# Tuning a nanobody against a stress-response A/B barrel protein

The target was Stress-response A/B barrel domain-containing protein: MTIRNVVMWKLATEDPAERAEQAARIKAGLESLPAAVPEILSFEVGIDALFPGDNHDVVLIGDFADAEALQRYIDAPAHKEVAGYIRTVVGGRSAVDFEL

The starting nanobody, numbered sequentially along its chain, was: QVQLVETGGGLVQPGGSLRLSCTASGFIFVIYDMHWVRQAPGKGLEWLSSIRFLTNATSYADSVKGRFTISRDNAKNTLYLQMNSLQPDDTAVYFCARSLLTPKSGELAYWGQGTQVTVSS

Backbone model:
């Protein structure tokens, strides 16, 4: 039962330059994870192109073999490093984990 | 654990060139701004150059502008400093350094052991 993880973040900053830099850093960090975390079956990261400051800023779509694989990904040191940075800049987070 | 290891130093004649390397491990290299600093004998630390994460946006101290080039290879977790037209005043221990991951900070938090560069006849 493949699990699809969808997460969206809204950045706390109201400065457009800070927002763009922070979104790019989150995307680069997330995109580095498949090389470090074998549990990741697929990973897609997007930055909002049209309505910055209005829409959520970054989306992650990731696939995992099962809930246990997702948990190992959550616990991985590389994931914790990226998630740690995100927590310092995020103003809102929304997530859904569903079966395919 | 964060590790930064500088290599490529040595003895070179005035006017010569060297390329320094800094191999990074224990952190996600691609998301950090990286820097070169040096310390000449009996002197304090001098910032030389920085390169922004992801982009190639670079900056240089006036003392090295036009002679030194910072670059990075994110696939190899490696930072470089190409040093041309070296002069005796460039004699120093060269360190690579990493910024903190704070929203407003370019502060340097971690350094390597350094590599000695000696420019002398």
């Amino acid at each position: 039962m493949t699990i699809r993880n969808v997460v969206m973040w809204k950045l706390a900053t109201e400065d457009p330059a800070e927002r763009a830099e922070q979104a790019a850093r989150i995307k680069a960090g997330l995109e580095s994870l498949p090389a470090a975390v074998p549990e990741i079956l697929s990973f897609e990261v997007g930055i909002d192109a049209l309505f910055p400051g209005d829409n959520h800023d970054v989306v992650l779509i990731g696939d995992f073999a099962d809930a246990e694989a997702l948990q190992r990904y959550i616990d991985a040191p590389a994931h914790k490093e990226v998630a740690g940075y995100i927590r310092t800049v995020v103003g809102g987070r929304s997530a859904v984990d569903f079966e395919l | 654990q964060v590790q930064l290891v500088e290599t490529g130093g040595g003895l070179v004649q005035p006017g010569g060139s060297l390329r320094l390397s800094c191999t990074a491990s224990g952190f996600i290299f691609v998301i950090y701004d990286m820097h070169w600093v040096r310390q000449a004998p009996g002197k304090g630390l001098e910032w030389l150059s920085s390169i922004r994460f992801l982009t190639n946006a670079t900056s240089y101290a006036d003392s090295v502008k036009g002679r030194f080039t910072i670059s990075r290879d994110n696939a190899k977790n490696t930072l470089y400093l190409q040093m041309n037209s070296l002069q005796p005043d460039d004699t120093a221990v060269y360190f690579c350094a990493r910024s903190l991951l704070t929203p407003k900070s370019g502060e340097l938090a971690y350094w390597g052991q350094g590599t000695q560069v000696t420019v002398s006849s």

All structures and binding effects here are computed rather than measured, so they may not hold in the lab.

1. The first step paired two swaps in the binder's CDR3 loop, T102→G/L108→I, where neither old residue had a lasting contact with the target. The pair scored above the start and became the working design. G102 brushed the target's Y85, T88 and V89, while I108 stayed clear. The binder's P103 gained a backbone hydrogen bond to target Q22 and packing against T88, and its D33 formed a salt bridge with target R25. Glycine may have let the loop settle closer, though neither swap was tested alone.

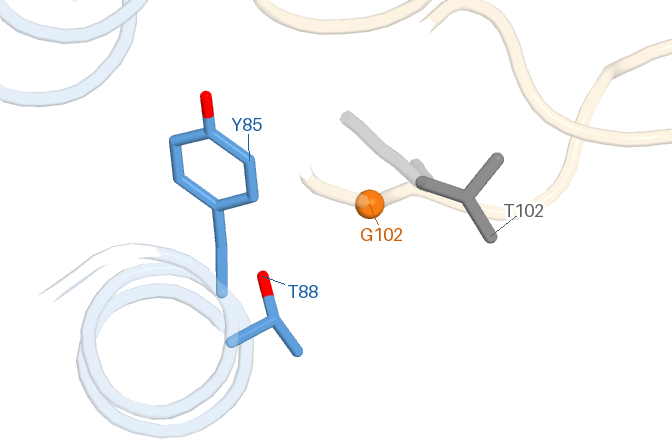
T102→G near target Y85 and T88, with the old side chain in gray, the new residue in orange and target residues in blue. These views use one predicted model apiece and draw its polar contacts as dashes; the discussion ignores those that don't recur across predictions.

2. L54→I/G102→I/E107→G changed a CDR2 leucine that grazed target A24, the new glycine, and a CDR3 glutamate with no partner. The variant scored far below the working design. I54 rested against A24, but I102 lost the glycine's light contacts and binder P103 lost its bond to target Q22. A branched side chain at 102 may have displaced the loop.

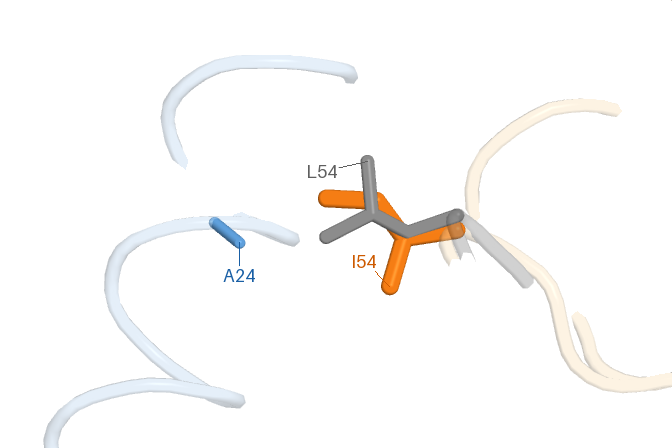
L54→I beside target A24.

3. In V30→G/L54→R/K104→N, one swap per binding loop, the old residues lightly touched target A28, A24 and E18, respectively. The combination was predicted to diminish binding. R54 leaned on A24, but G30 and N104 made no lasting contact. The binder also lost I31's packing with target R25, F53's with E21, and P103's bond to Q22, losses that probably outweighed the gain.

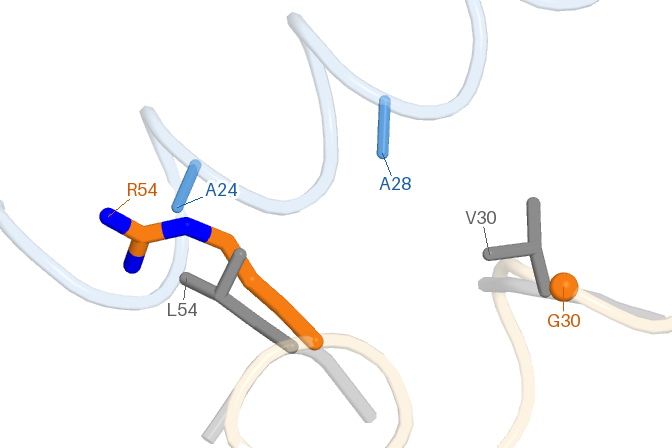
L54→R and V30→G with target A24 and A28.

4. Y32→A/G102→N replaced a CDR1 tyrosine that hydrogen-bonded to and lay against target E81, along with the glycine near target Y85, T88 and V89. This was predicted to be strongly deleterious, and the binder could not be placed reliably. Losing the hold on E81, crowding position 102, or both could have been responsible.

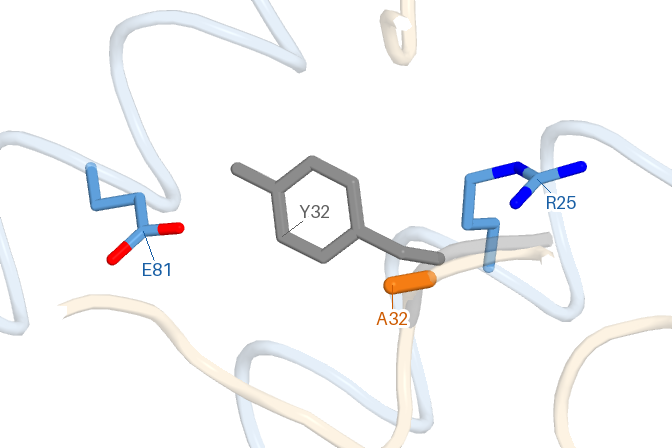
Y32→A with target R25 and E81.

5. V30→L lengthened the CDR1 side chain that only just reached target A28. It outperformed the working design in silico and was kept. Both L30 and the binder's F53 now packed against A28, although I28 slipped off target A78 and F53 off target E21. Alanine leaves room on a helix surface, and leucine's extra reach probably filled it.

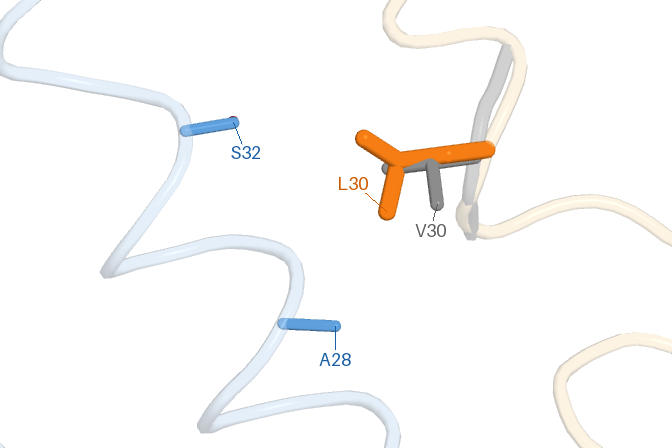
V30→L near target A28 and S32.

6. I28→V trimmed a CDR1 residue that met target E81 through packing and a backbone hydrogen bond. The result scored below the working design. V28 kept both contacts and added target A78, but the binder's I31 and F53 came away from target A28. The shorter side chain may have shifted how the loops sat.

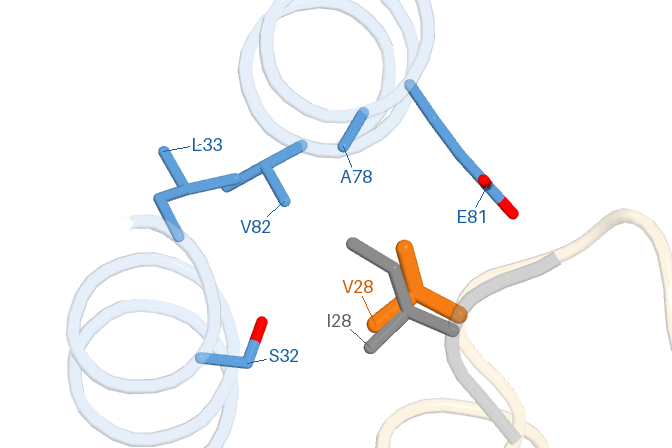
I28→V among target S32, L33, A78, E81 and V82.

7. S105→P put proline at a CDR3 position that had no stable contact with the target. The swap was predicted to be neutral and was set aside. Proline found no partner either, consistent with the lack of effect.

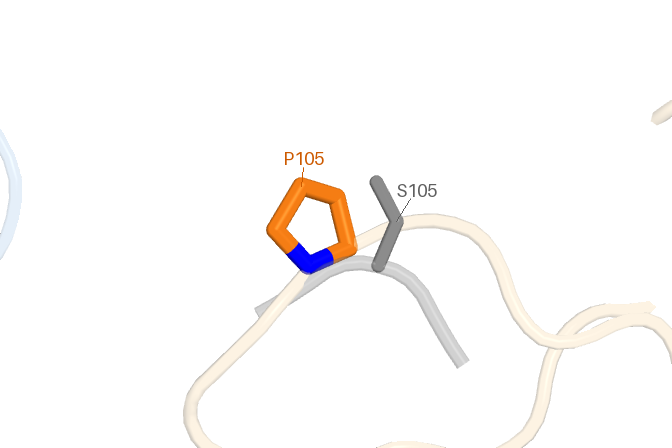
S105→P, with no target residue close enough to draw.

8. A109→G removed a methyl group from another CDR3 residue outside the interface. It scored about level with the working design, which stayed unchanged. Glycine also made no contact, suggesting that the methyl mattered little by itself.

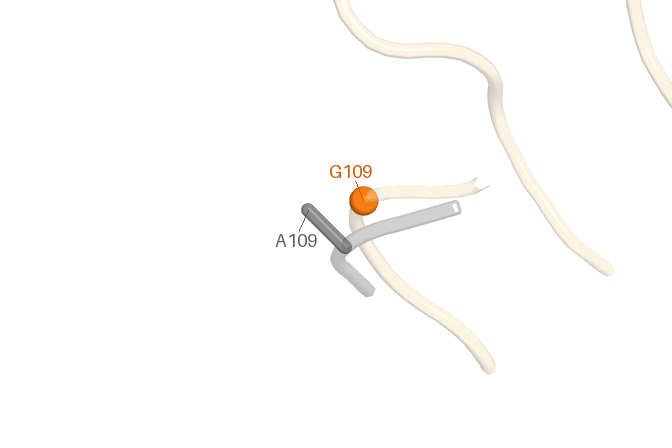
A109→G, with no target residue in drawing range.

9. S105→P/E107→P/A109→G combined the previous two swaps with a second proline, all at positions that did not engage the target. The trio was predicted to be beneficial and was carried forward. None of the new residues engaged it either, so contacts did not explain the gain. Prolines restrict the backbone and may have steadied CDR3, but P107 could have acted alone or with the other two.

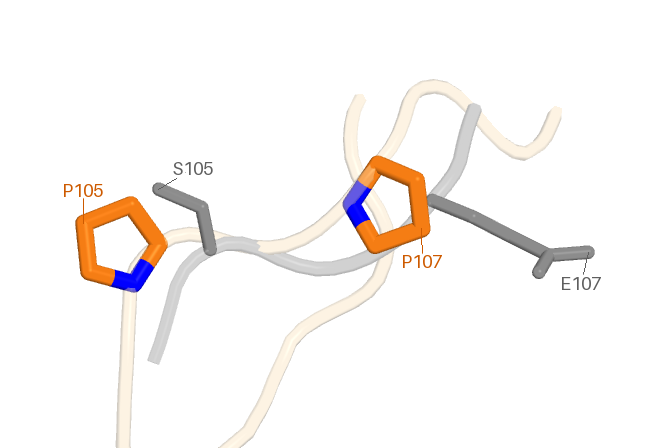
S105→P and E107→P, with no target residue near enough to show.

10. G102→W put the largest side chain where glycine had skimmed target Y85, T88 and V89. It underperformed badly in silico. W102 packed against T88, but a salt bridge that binder K104 had by then formed with target E18 disappeared. Together with the isoleucine and asparagine variants, this suggested that the loop needed glycine's small size or backbone freedom here.

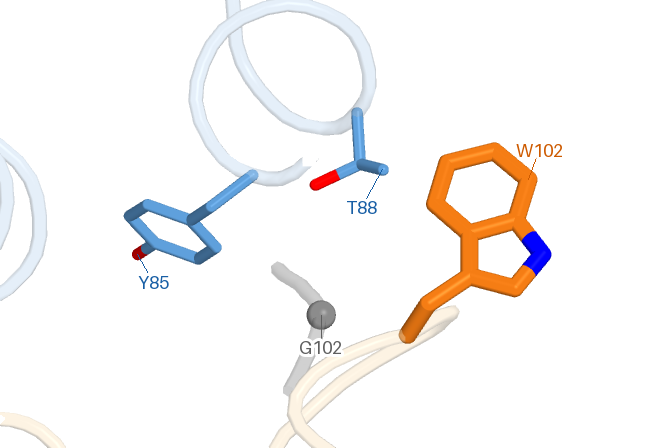
G102→W beside target Y85 and T88.

11. R52→L/K104→E altered two positive residues. R52 in CDR2 formed a salt bridge with target E21, while sitting near the like-charged R25, and K104 paired with target E18. By the score, the variant was far inferior. Neither replacement held a contact, and binder P103 left target V89. These two target glutamates probably favored positive partners, though the cost of each swap could not be separated.

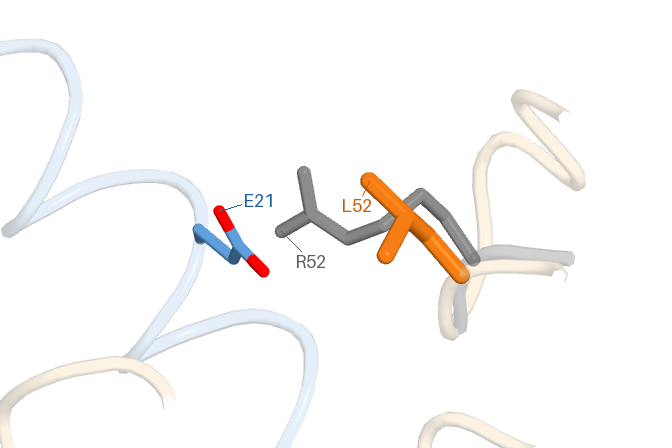
R52→L near target E21.

12. F53→W enlarged a CDR2 ring that lay across target A24, R25 and A28. The swap was predicted to boost binding and joined the working design. W53 kept those contacts and added both packing and a hydrogen bond with target E21. Tryptophan offers a broader face than phenylalanine and a ring NH, which likely suited a nonpolar patch edged by a glutamate.

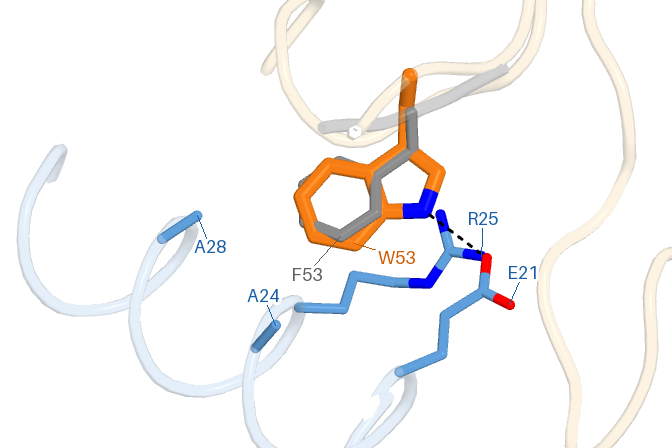
F53→W with target E21, A24, R25 and A28.

13. L101→R introduced a charge where a CDR3 leucine nestled against target R25 and Y85. Predicted binding diminished sharply. R101 merely grazed target T88, binder P103 lost its hold on target Q22 and T88, and binder Y32 stopped packing against target E81. Arginine was probably repelled by R25 and a poor substitute for leucine's nonpolar surface.

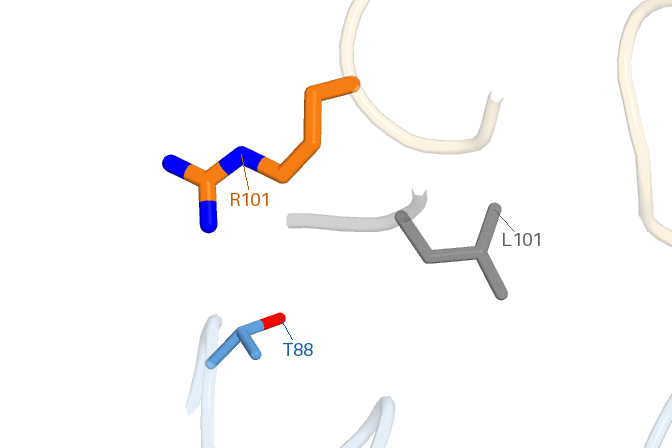
L101→R near target T88, with the old binder laid onto the new pose.

14. D33→N/W53→F neutralized a CDR1 aspartate, by now without a steady partner, and reverted the tryptophan spanning target E21, A24, R25 and A28. The pair scored far below the working design. N33 hydrogen-bonded to R25, but F53 did not engage E21, and packing was lost between binder Y32 and target E81 and between binder L101 and target R25. Given step 12, the reversion likely explained at least part of the drop.

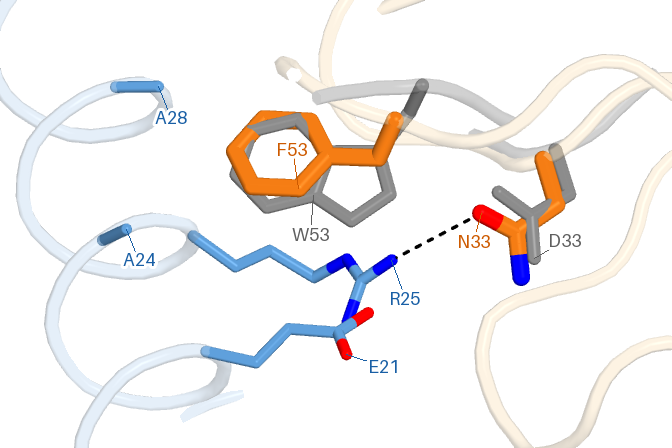
W53→F and D33→N with target E21, A24, R25 and A28.

15. Y32→W/K104→S exchanged the tyrosine on target E81 and the lysine paired with target E18. The prediction was strongly deleterious. W32 kept a hydrogen bond to E81 without the packing, and S104 had no partner. Binder I31 gained target G29, but L30, L101 and P103 each lost a contact, and binder D33 came near the like-charged target E21. The lost salt bridge and a shift around the larger ring may both have contributed.

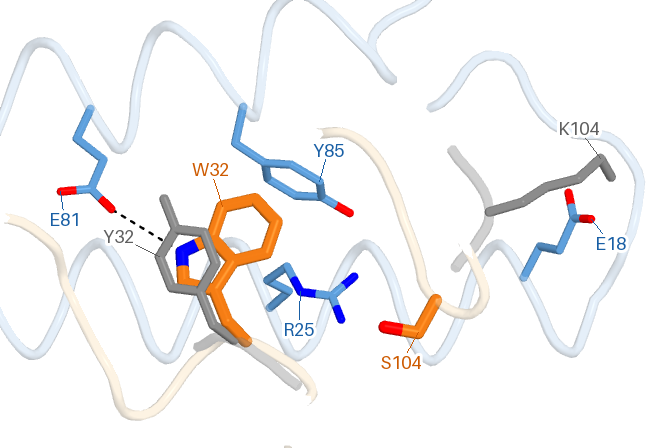
Y32→W and K104→S with target E18, R25, E81 and Y85.

16. L30→M/I31→D/L101→R changed three nonpolar residues that together covered target R25, A28 and Y85, with I31 also making a backbone hydrogen bond to R25. The variant underperformed by a wide margin in silico and gave no trustworthy bound structure. L101→R had already been costly alone, and burying an aspartate at 31 may have added to the damage.

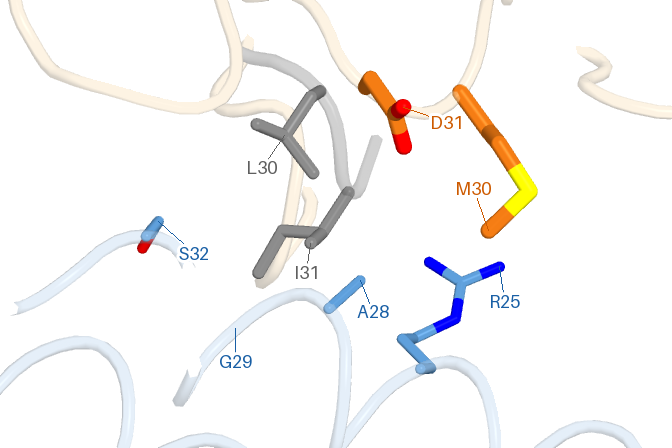
I31→D and L30→M with target R25, A28, G29 and S32.

17. G26→Y/F27→R replaced two CDR1 residues in glancing contact with target E81. It proved far inferior by the score. Neither new residue held on to the target, although binder R98 gained a salt bridge with E81. The contacts hardly explained so large a drop, and the original pair may instead have supported the loop's shape.

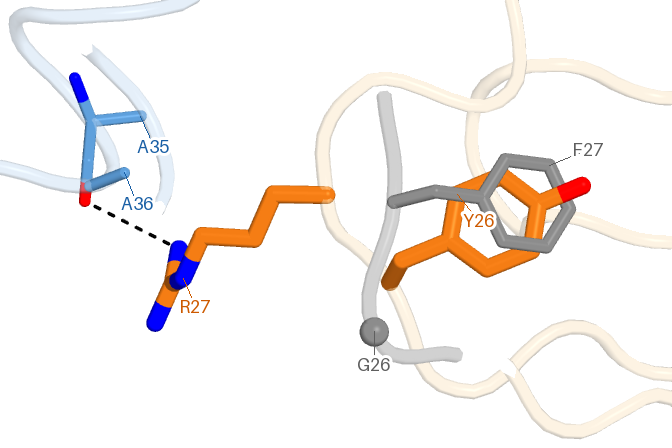
F27→R and G26→Y with target A35 and A36, the old binder laid onto the new pose.

18. R52→A/L54→V/L101→Y changed the arginine paired with target E21, the leucine now resting on target A24, and the leucine against target R25 and Y85. This was predicted to diminish binding greatly, and no dependable pose emerged. Removing a salt bridge while crowding position 101 was a plausible cause, but no single swap could be blamed.

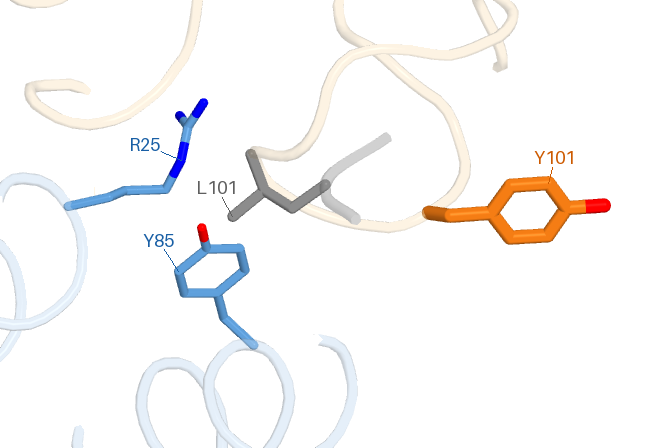
L101→Y near target R25 and Y85, with the variant laid onto the earlier design's pose.

The best design was the one from step 12, which carried V30→L/F53→W/T102→G/S105→P/E107→P/L108→I/A109→G. It scored far above the start, and its interface was predicted with confidence. Its sequence was: QVQLVETGGGLVQPGGSLRLSCTASGFIFLIYDMHWVRQAPGKGLEWLSSIRWLTNATSYADSVKGRFTISRDNAKNTLYLQMNSLQPDDTAVYFCARSLLGPKPGPIGYWGQGTQVTVSS

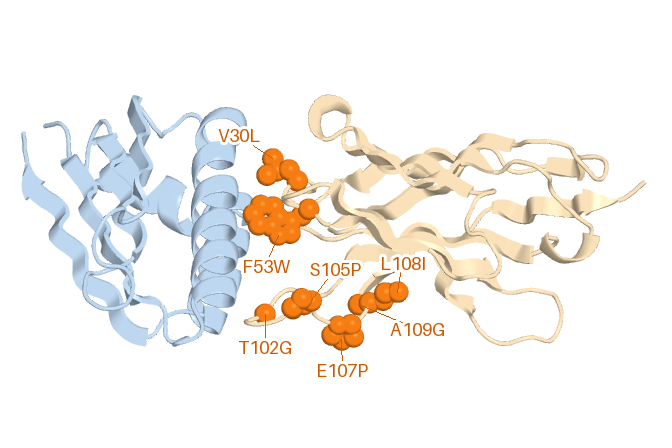
The final complex, with the target in pale blue, the binder in pale orange and side chains that differ from the start as orange spheres.

Overall, the predictions favored a binder that covered the target's helical patch at A24, R25 and A28 with sizeable nonpolar side chains: L30, I31, W53 and L54, with L101 spanning target R25 and Y85. Single swaps supported leucine over valine at 30, tryptophan over phenylalanine at 53, and leucine over arginine at 101. They also favored a partner for each surrounding target glutamate: positive K104 for E18, positive R52 and hydrogen-bonding W53 for E21, and Y32 and the I28 backbone for E81. In CDR3, the preferred arrangement had glycine at 102, P103 against target Q22, T88 and V89, and the P105/P107/G109 combination outside the interface.

The predictions argued against bulk at binder position 102, positive charge at 101 and shortening I28. On the less direct evidence of combined swaps, they also disfavored removing the positive charges at 52 and 104, or replacing Y32 or the G26/F27 pair. A new contact was generally a poor trade when it cost the binder its hold on these sites.